The target was an SH3b domain-containing protein: MRPALRNAVMTTTATAVLLGGLAAVATPASAVGSSACTRNDRNHSVWGPNLEWPNIRTGPGVAYKSKGHLDSAGEFWVECSAVNKHGNRWYYGKSLSSGSYGTKGWVAASWF

The starting antibody Fv, with heavy (H:) and light (L:) chains each numbered sequentially: VH: QVQLVQSGAEVKKPGSSVKVSCKASGGTSTKYELHWVRQAPGQGLEWMGEILTHIGETDYNQRFKGRVTITADESTSTAYMELSSLRSEDTAVYYCAKKESPFSSDVMTIWGQGTLVTVSS VL: DIVMTQTPLSLSVTPGQPASISCRSSQSLLDDEGNNYLHWYLQKPGQSPQLLIYEASNRASGVPDRFSGSGSGTDFTLKISRVEAEDVGVYYCMQSDAPPLTFGQGTKLEIK

In silico complex, binder last:
């Protein structure tokens, strides 16, 4: 585990997300919870595409590991969202898909 | 049922760039997550990065930072991997791969046929 | 990066006999929910890799039940209860716990 010591403390040196520096997006591999949300999306369901299994990630971006996925055409309960460093919106919430029911995490809003 | 069909083999000189294409066909969605993995002759597999195709968001293996660019064109269901400043050690088969298994997170269940890129003077 | 170490790197097996391949990771791949982010692939001669086992012990669709995976944390094993001629190729473990995704060096299985 370890989250995170991939050298980034945010991270005064080579990597620093919180600092907004030129270096890089640091420790984005570490899990982030709903506190990273910047917009309260009134609780509602969205449904993913057929025959794709969108990842439920530990943070708002492709650089975060996937901890599960929605089923094909799976339901996701949206609570809030954030726009990541790439300018892409990611929803935070929980899966209502039977294969991953109750799994909390981040799914790219663009799947919906 | 989904197939990934890659562009043909290439021979390149050191210092040049190569752009390998990967077209998804036989599926119903133009939105998917796609990985690129390479394999040098007689060597193991090396992950290069991934893309969420419909928004172009990527994550790269840091050992390729600055040299690899992964892009996608949703209108043609085609993704691209471009590797610049080629060196002889970049000689490899380059694969695209995606998930269709409903049970696992960042696994790759559908693979393209591979594209041999040879870098020689 | 998480380093994945396979042993043996080469294995020669009489048809019908069992085979066992070990994979060790430089850090635990086990999460708080009991999931191991360790996967096994087979690359048959002249082919692209194919998924055999995901999350340490789950067989991928279409994989014969003579293949099994076990282990947790840092130590994982792939077993073939009775090797058949079609099992020749190179076996790779891969971790998806932390980017970059990394593979073991591969274990070449041959029939003798």
């Amino acid at each position: 585990m370890r989250p995170a010591l991939r050298n980034a403390v945010m991270t005064t040196t080579a990597t620093a997300v919180l600092l907004g520096g030129l270096a890089a997006v640091a420790t984005p591999a570490s899990a982030v919870g709903s506190s990273a949300c910047t917009r309260n999306d009134r609780n509602h369901s969205v449904w993913g595409p057929n025959l794709e299994w969108p990842n439920i990630r530990t943070g708002p971006g492709v650089a975060y590991k996937s901890k599960g996925h929605l089923d094909s055409a799976g339901e996701f309960w949206v609570e809030c969202s954030a726009v990541n460093k790439h300018g892409n919106r990611w929803y935070y919430g929980k899966s209502l898909s039977s294969g991953s029911y109750g799994t909390k995490g981040w799914v790219a809003a663009s799947w919906f | 049922q989904v197939q990934l069909v890659q562009s043909g083999a290439e021979v390149k000189k050191p210092g040049s760039s190569v752009k390998v294409s990967c077209k998804a066909s036989g599926g119903t969605s133009t939105k998917y997550e796609l990985h690129w993995v390479r394999q040098a002759p007689g060597q193991g597999l090396e992950w290069m990065g991934e893309i969420l195709t419909h928004i172009g968001e990527t994550d790269y293996n840091q050992r390729f930072k600055g040299r690899v660019t992964i892009t996608a064109d949703e209108s043609t269901s085609t993704a691209y991997m471009e590797l610049s400043s080629l060196r002889s050690e970049d000689t490899a088969v380059y694969y695209c791969a995606k998930k269709e298994s409903p049970f696992s997170s960042d696994v790759m269940t559908i693979w393209g046929q591979g594209t041999l890129v040879t870098v020689s003077s | 990066d998480i380093v994945m170490t396979q042993t043996p790197l080469s294995l020669s097996v009489t048809p019908g006999q069992p085979a066992s391949i070990s994979c060790r990771s430089s850090q635990s791949l086990l999460d708080d929910e009991g999931n191991n982010y360790l996967h096994w692939y087979l690359q048959k001669p002249g082919q692209s890799p194919q998924l055999l086992i995901y999350e340490a012990s789950n067989r991928a669709s279409g994989v014969p039940d003579r293949f099994s995976g076990s282990g947790s944390g840092t130590d994982f094993t792939l077993k073939i209860s009775r090797v058949e001629a079609e099992d020749v190729g190179v076996y790779y473990c891969m971790q998806s716990d932390a980017p970059p995704l990394t593979f073991g060096q591969g274990t070449k299985l041959e029939i003798k």

All structures and effects here were computed, not measured, with each outcome drawn from a comparison of predicted interfaces.

## Mutant 1: H:Ser29 and L:Leu29

With tyrosine in place of H:Ser29 and phenylalanine in place of L:Leu29, predicted binding improved. H:Tyr29, in CDR-H1, lay against target Glu52 as the serine had, perhaps offering it more surface. Neither residue at L:29 made steady contact. The pose shifted, forming a salt bridge from L:Glu33 to target Lys67 and breaking one from H:Lys98 to target Glu52. Neither replacement could be credited alone, and both entered the incumbent, the best design so far.

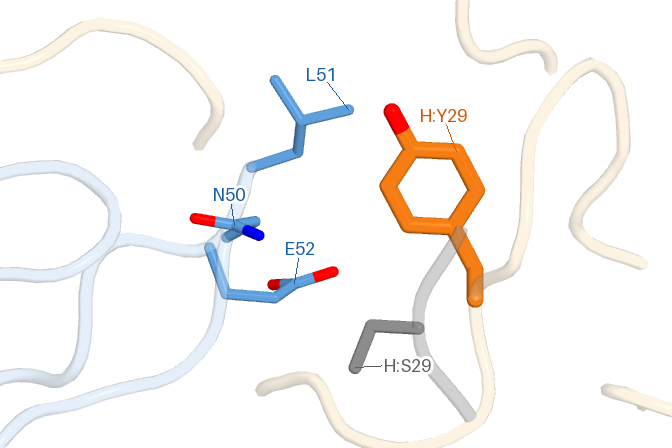
Tyrosine (orange) in place of H:Ser29 (gray), with target Asn50, Leu51 and Glu52 (blue). In every panel, a dashed line is a polar contact in that particular model; only those that persist from model to model count as bonds in the text.

## Mutant 2: L:Asn35 and L:Asp97

Aspartate in place of L:Asn35, with glutamate in place of L:Asp97, was predicted to destabilize the complex. In CDR-L1, the asparagine had grazed target Lys67, but the aspartate found no lasting partner despite its complementary charge. In CDR-L3, L:Glu97 kept the salt bridge to target Lys65. These small differences did not explain the loss, and the incumbent stayed.

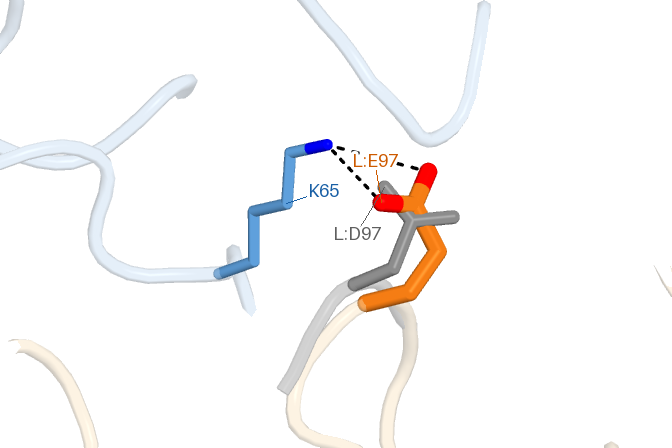
Glutamate in place of L:Asp97, with target Lys65.

## Mutant 3: H:Glu57 and H:Glu100

For this binder, serine in place of H:Glu57 and leucine in place of H:Glu100 greatly hindered predicted binding. The mutant could not be placed reliably on the target. In CDR-H2, H:Glu57 had hydrogen-bonded to target Asn84, Asn88, Trp90 and the Val62 backbone, whereas H:Glu100 had only brushed target Trp53. Serine was probably too short to sustain that network, although the leucine could also have contributed. Both were dropped.

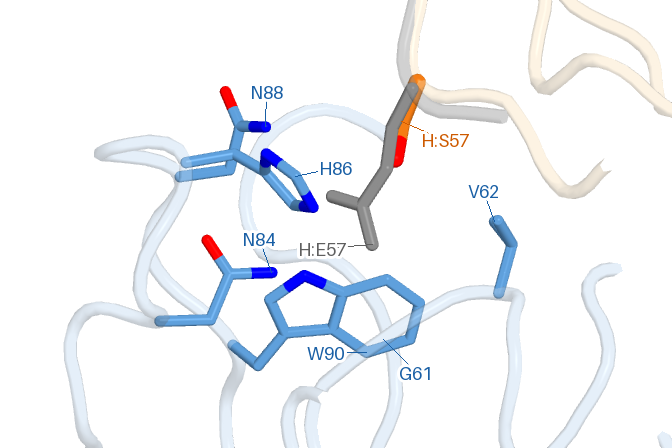
Serine in place of H:Glu57, with target Val62, Asn84, His86, Asn88 and Trp90.

## Mutant 4: H:Glu33 and L:Asp97

Arginine in place of H:Glu33 and glutamate in place of L:Asp97 sent computed binding far below the incumbent's. No dependable pose emerged. In CDR-H1, H:Glu33 had engaged two strand residues of the target, Asn55 by a hydrogen bond and Arg57 by a salt bridge. Arginine presumably turned that charge attraction into repulsion, though its effect was not isolated. The incumbent remained.

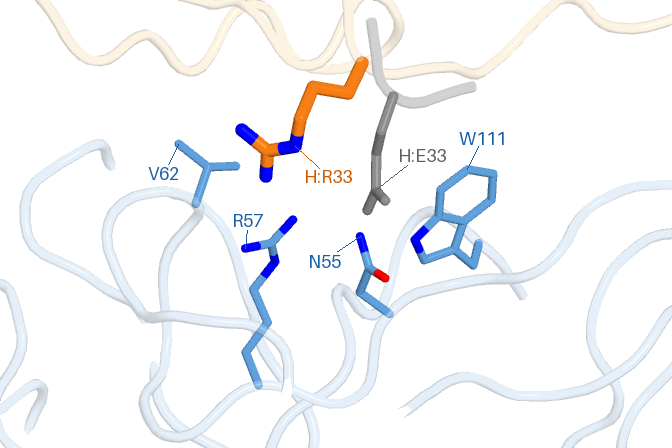
Arginine in place of H:Glu33, with target Asn55, Arg57, Val62 and Trp111.

## Mutant 5: H:Ser104 and L:Pro99

Leucine in place of H:Ser104 and tyrosine in place of L:Pro99 rendered the modelled binder less sticky toward the target. In CDR-H3, the backbone hydrogen bond at H:104 moved from target His69 to Ser66, and the leucine rested against target Lys67 and Gly68. Where the proline had only skimmed target Ala63, L:Tyr99 lay along Ala63, Tyr64 and Lys65 and hydrogen-bonded to target Arg57. The added contacts did not account for the decline, and neither replacement was kept.

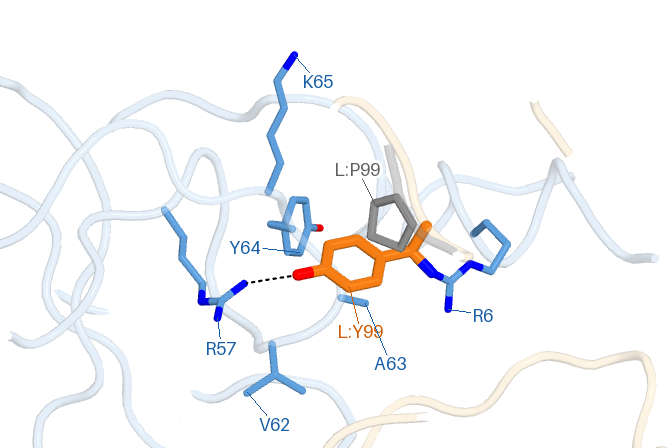
Tyrosine in place of L:Pro99, with target Arg57, Ala63, Tyr64 and Lys65.

## Mutant 6: H:Glu33

The binder received histidine in place of H:Glu33, and what followed was a predicted impairment of binding. The histidine hydrogen-bonded to target Asn55 and Arg57 and touched Trp111, but the salt bridge was gone, as was the contact of H:Leu52 with target Val62. Histidine is mostly neutral, so hydrogen bonds apparently could not substitute for a negative charge beside target Arg57. The glutamate stayed.

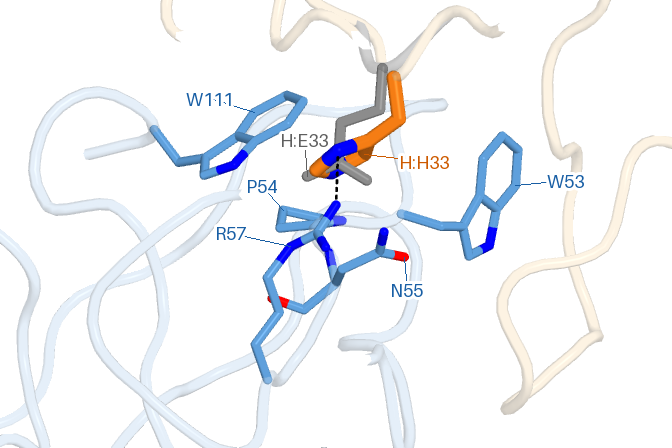
Histidine in place of H:Glu33, with target Trp53, Asn55, Arg57 and Trp111.

## Mutant 7: H:Glu57

In terms of predicted binding, the mutant with arginine in place of H:Glu57 was severely impaired. It gave no trustworthy pose and was discarded. A glutamate side chain accepts hydrogen bonds, whereas the bulkier arginine donates them, so it was probably a poor match for the donors on target Asn84, Asn88 and Trp90. This single replacement showed that H:57 mattered in its own right.

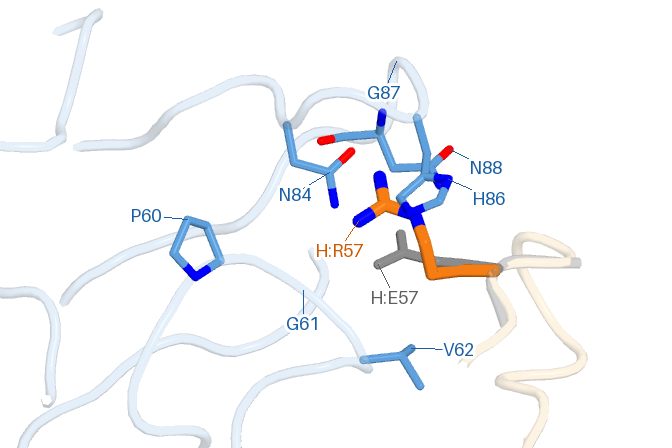
Arginine in place of H:Glu57, laid onto the earlier design's pose, with target Val62, Asn84, His86 and Asn88.

## Mutant 8: L:Leu30 and L:Pro99

Valine in place of L:Leu30, with arginine in place of L:Pro99, stabilized the modelled complex. The valine lightly touched target Lys65, where the leucine had made no steady contact. L:Arg99 settled against target Ala63 and hydrogen-bonded to the Val62 backbone, though it sat near the like-charged target Arg57, which lost its salt bridge to H:Glu50. H:Leu52 also left target Trp111.

In CDR-H3, H:Pro102 met target His69, and H:Ser104 formed a backbone-to-backbone hydrogen bond with target Gly68. The gains apparently outweighed the costs, and both replacements joined the incumbent, their separate contributions unknown.

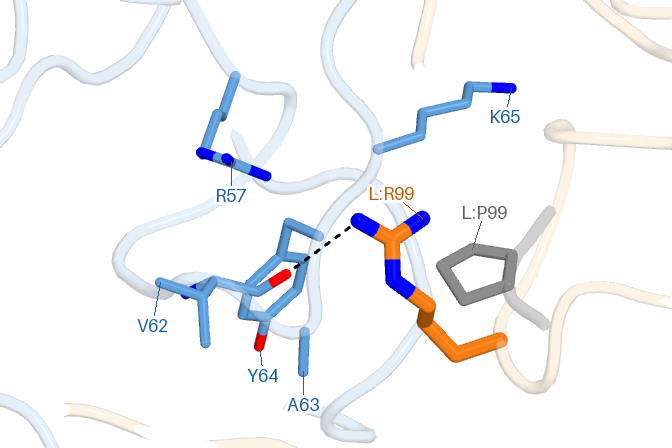
Arginine in place of L:Pro99, with target Arg57, Val62 and Ala63.

## Mutant 9: H:Glu33 and H:Asp106

For this binder, alanine in place of H:Glu33 and serine in place of H:Asp106 were predicted to hinder binding greatly. No reliable pose was found. Alanine could supply neither the hydrogen bond to target Asn55 nor the salt bridge to Arg57, and H:Asp106 had hydrogen-bonded to the backbone of target Ser66. The result fitted a need for an acid at H:33, although either replacement could have hurt. Both were rejected.

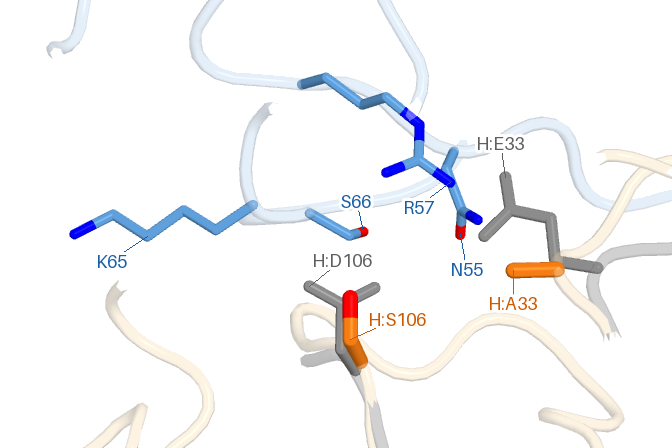
Serine in place of H:Asp106 and alanine in place of H:Glu33, laid onto the earlier design's pose, with target Asn55, Arg57, Lys65 and Ser66.

## Mutant 10: H:His54

Asparagine in place of H:His54 lowered expected binding relative to the incumbent. This CDR-H2 histidine had hydrogen-bonded to target Ser110 and nestled against both Ser110 and Trp111, in a helix. Asparagine bonded to that serine's side chain and backbone but lost the packing, while H:Leu52 regained target Trp111. The ring's fit seemed worth more than an extra hydrogen bond, and the histidine stayed.

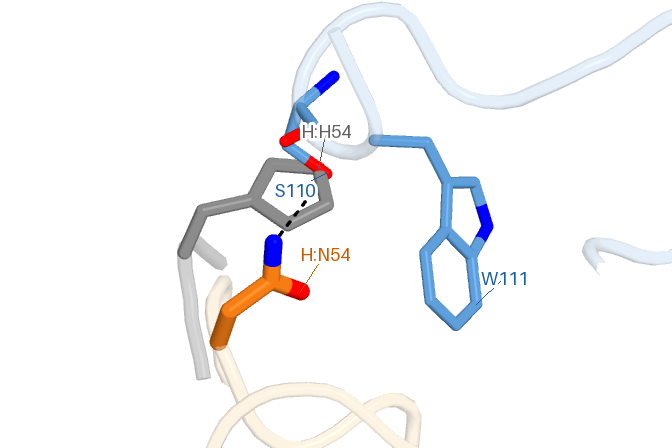
Asparagine in place of H:His54, with target Ser110 and Trp111.

## Mutant 11: H:His54 and L:Asp97

Threonine in place of H:His54 and glutamate in place of L:Asp97 left the binder with less predicted grip on the target. Like asparagine, threonine kept a hydrogen bond to target Ser110 without the ring's packing. L:Glu97 still paired with target Lys65, while H:Ser104 no longer rested on target Gly68. The missing ring was again a plausible cause, though not isolated here. The incumbent stood.

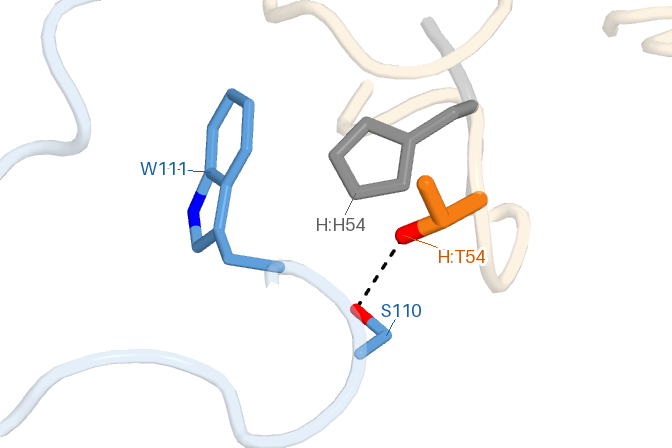
Threonine in place of H:His54, with target Ser110 and Trp111.

## Mutant 12: H:Glu50

The binder was given aspartate in place of H:Glu50, and the computed consequence was weaker binding. Both acids made only glancing contact with target Val62. The main losses lay in CDR-H3, where H:Ser101 stopped packing against target Trp53 and H:Asp106 released target Ser66. Despite a few new contacts elsewhere, the shorter CDR-H2 side chain may have done harm indirectly through that loop. It was not adopted.

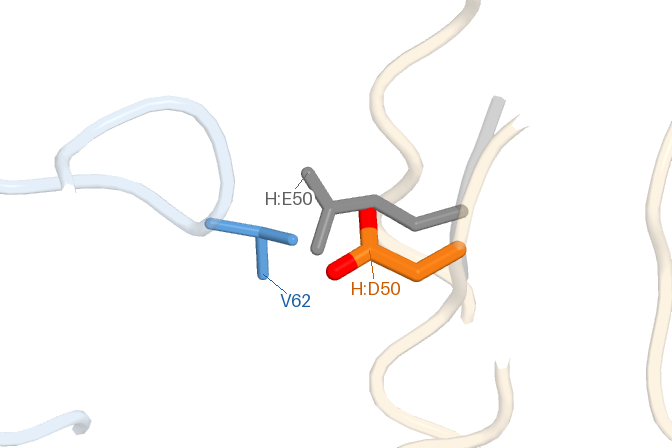
Aspartate in place of H:Glu50, with target Val62.

## Mutant 13: H:Pro102

With glycine in place of H:Pro102, predicted binding improved. The proline had leaned on target His69, whereas the glycine hydrogen-bonded to it through its backbone. H:Tyr32 gained contact with target Glu52, H:Lys98 recovered its salt bridge to that residue, and H:Leu52 returned to target Trp111. Glycine permits backbone angles that proline forbids, which may have let CDR-H3 settle more closely. This mutant became the incumbent.

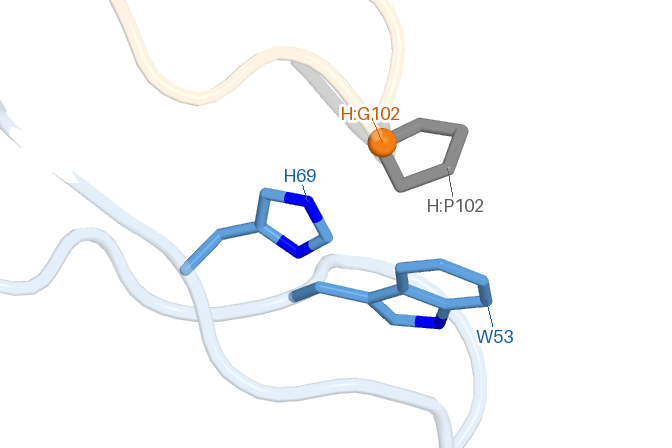
Glycine in place of H:Pro102, the old binder laid onto the new pose, with target Trp53 and His69.

## Mutant 14: L:Ser28 and L:Val30

Glutamine in place of L:Ser28, with isoleucine in place of L:Val30, left the predicted stability of the complex about the same. Neither CDR-L1 position had made steady contact in the incumbent. The glutamine still made none, but the L:Ile30 backbone hydrogen-bonded to target Lys65, and L:Asp32 gained a salt bridge to target Lys67. These polar contacts may only have repaid the cost of displacing water. Neither replacement was carried forward.

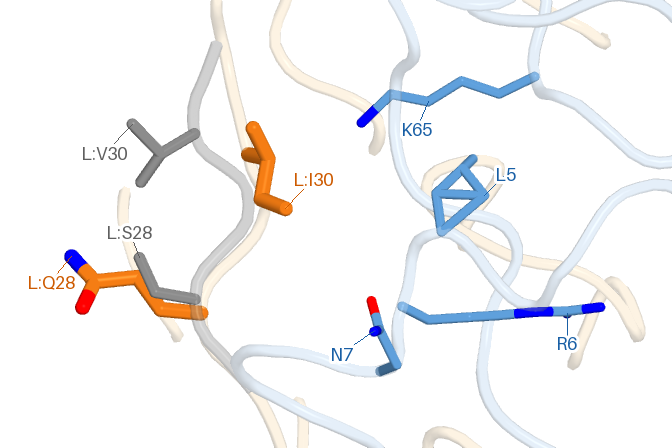
Isoleucine in place of L:Val30 and glutamine in place of L:Ser28, with target Leu5, Arg6, Asn7 and Lys65.

## What the predictions favored

The best design was mutant 13, which carried H:Tyr29, H:Gly102, L:Phe29, L:Val30 and L:Arg99. Its interface was confidently modelled, and its predicted binding was far better than that of the starting Fv.

Its sequence: VH: QVQLVQSGAEVKKPGSSVKVSCKASGGTYTKYELHWVRQAPGQGLEWMGEILTHIGETDYNQRFKGRVTITADESTSTAYMELSSLRSEDTAVYYCAKKESGFSSDVMTIWGQGTLVTVSS VL: DIVMTQTPLSLSVTPGQPASISCRSSQSFVDDEGNNYLHWYLQKPGQSPQLLIYEASNRASGVPDRFSGSGSGTDFTLKISRVEAEDVGVYYCMQSDARPLTFGQGTKLEIK

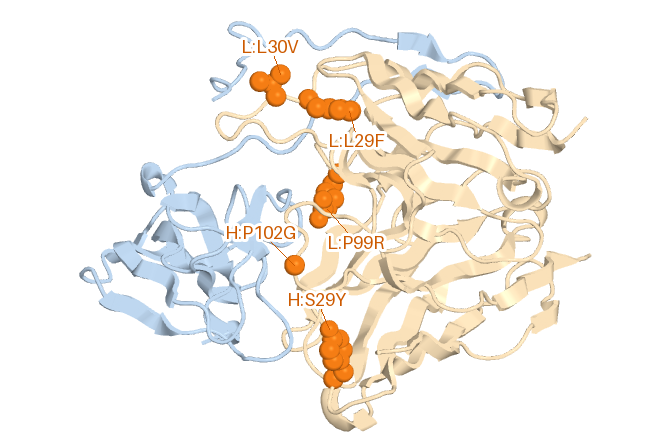
The whole final complex, with the target pale blue, the binder pale orange and side chains that differ from the start as orange spheres.

Above all, the predictions favored two glutamates: H:Glu33, facing target Asn55 and Arg57, and H:Glu57, bonded to target Asn84, Asn88, Trp90 and the Val62 backbone. They also preferred a histidine ring at H:54 against target Ser110 and Trp111, glutamate over aspartate at H:50, and glycine over proline at H:102 beside target His69. Tyrosine at H:29 and arginine at L:99 both contacted the target, but each was favored only as part of a pair. The acids L:Asp97 and L:Glu33 met target Lys65 and Lys67, though neither was tested alone.

The predictions argued against removing or reversing the charge at H:33 or H:57, and against small polar side chains at H:54. Every mutant with glutamate at L:97 also fared worse, always alongside another replacement. Extra contacts alone were no assurance of stronger predicted binding.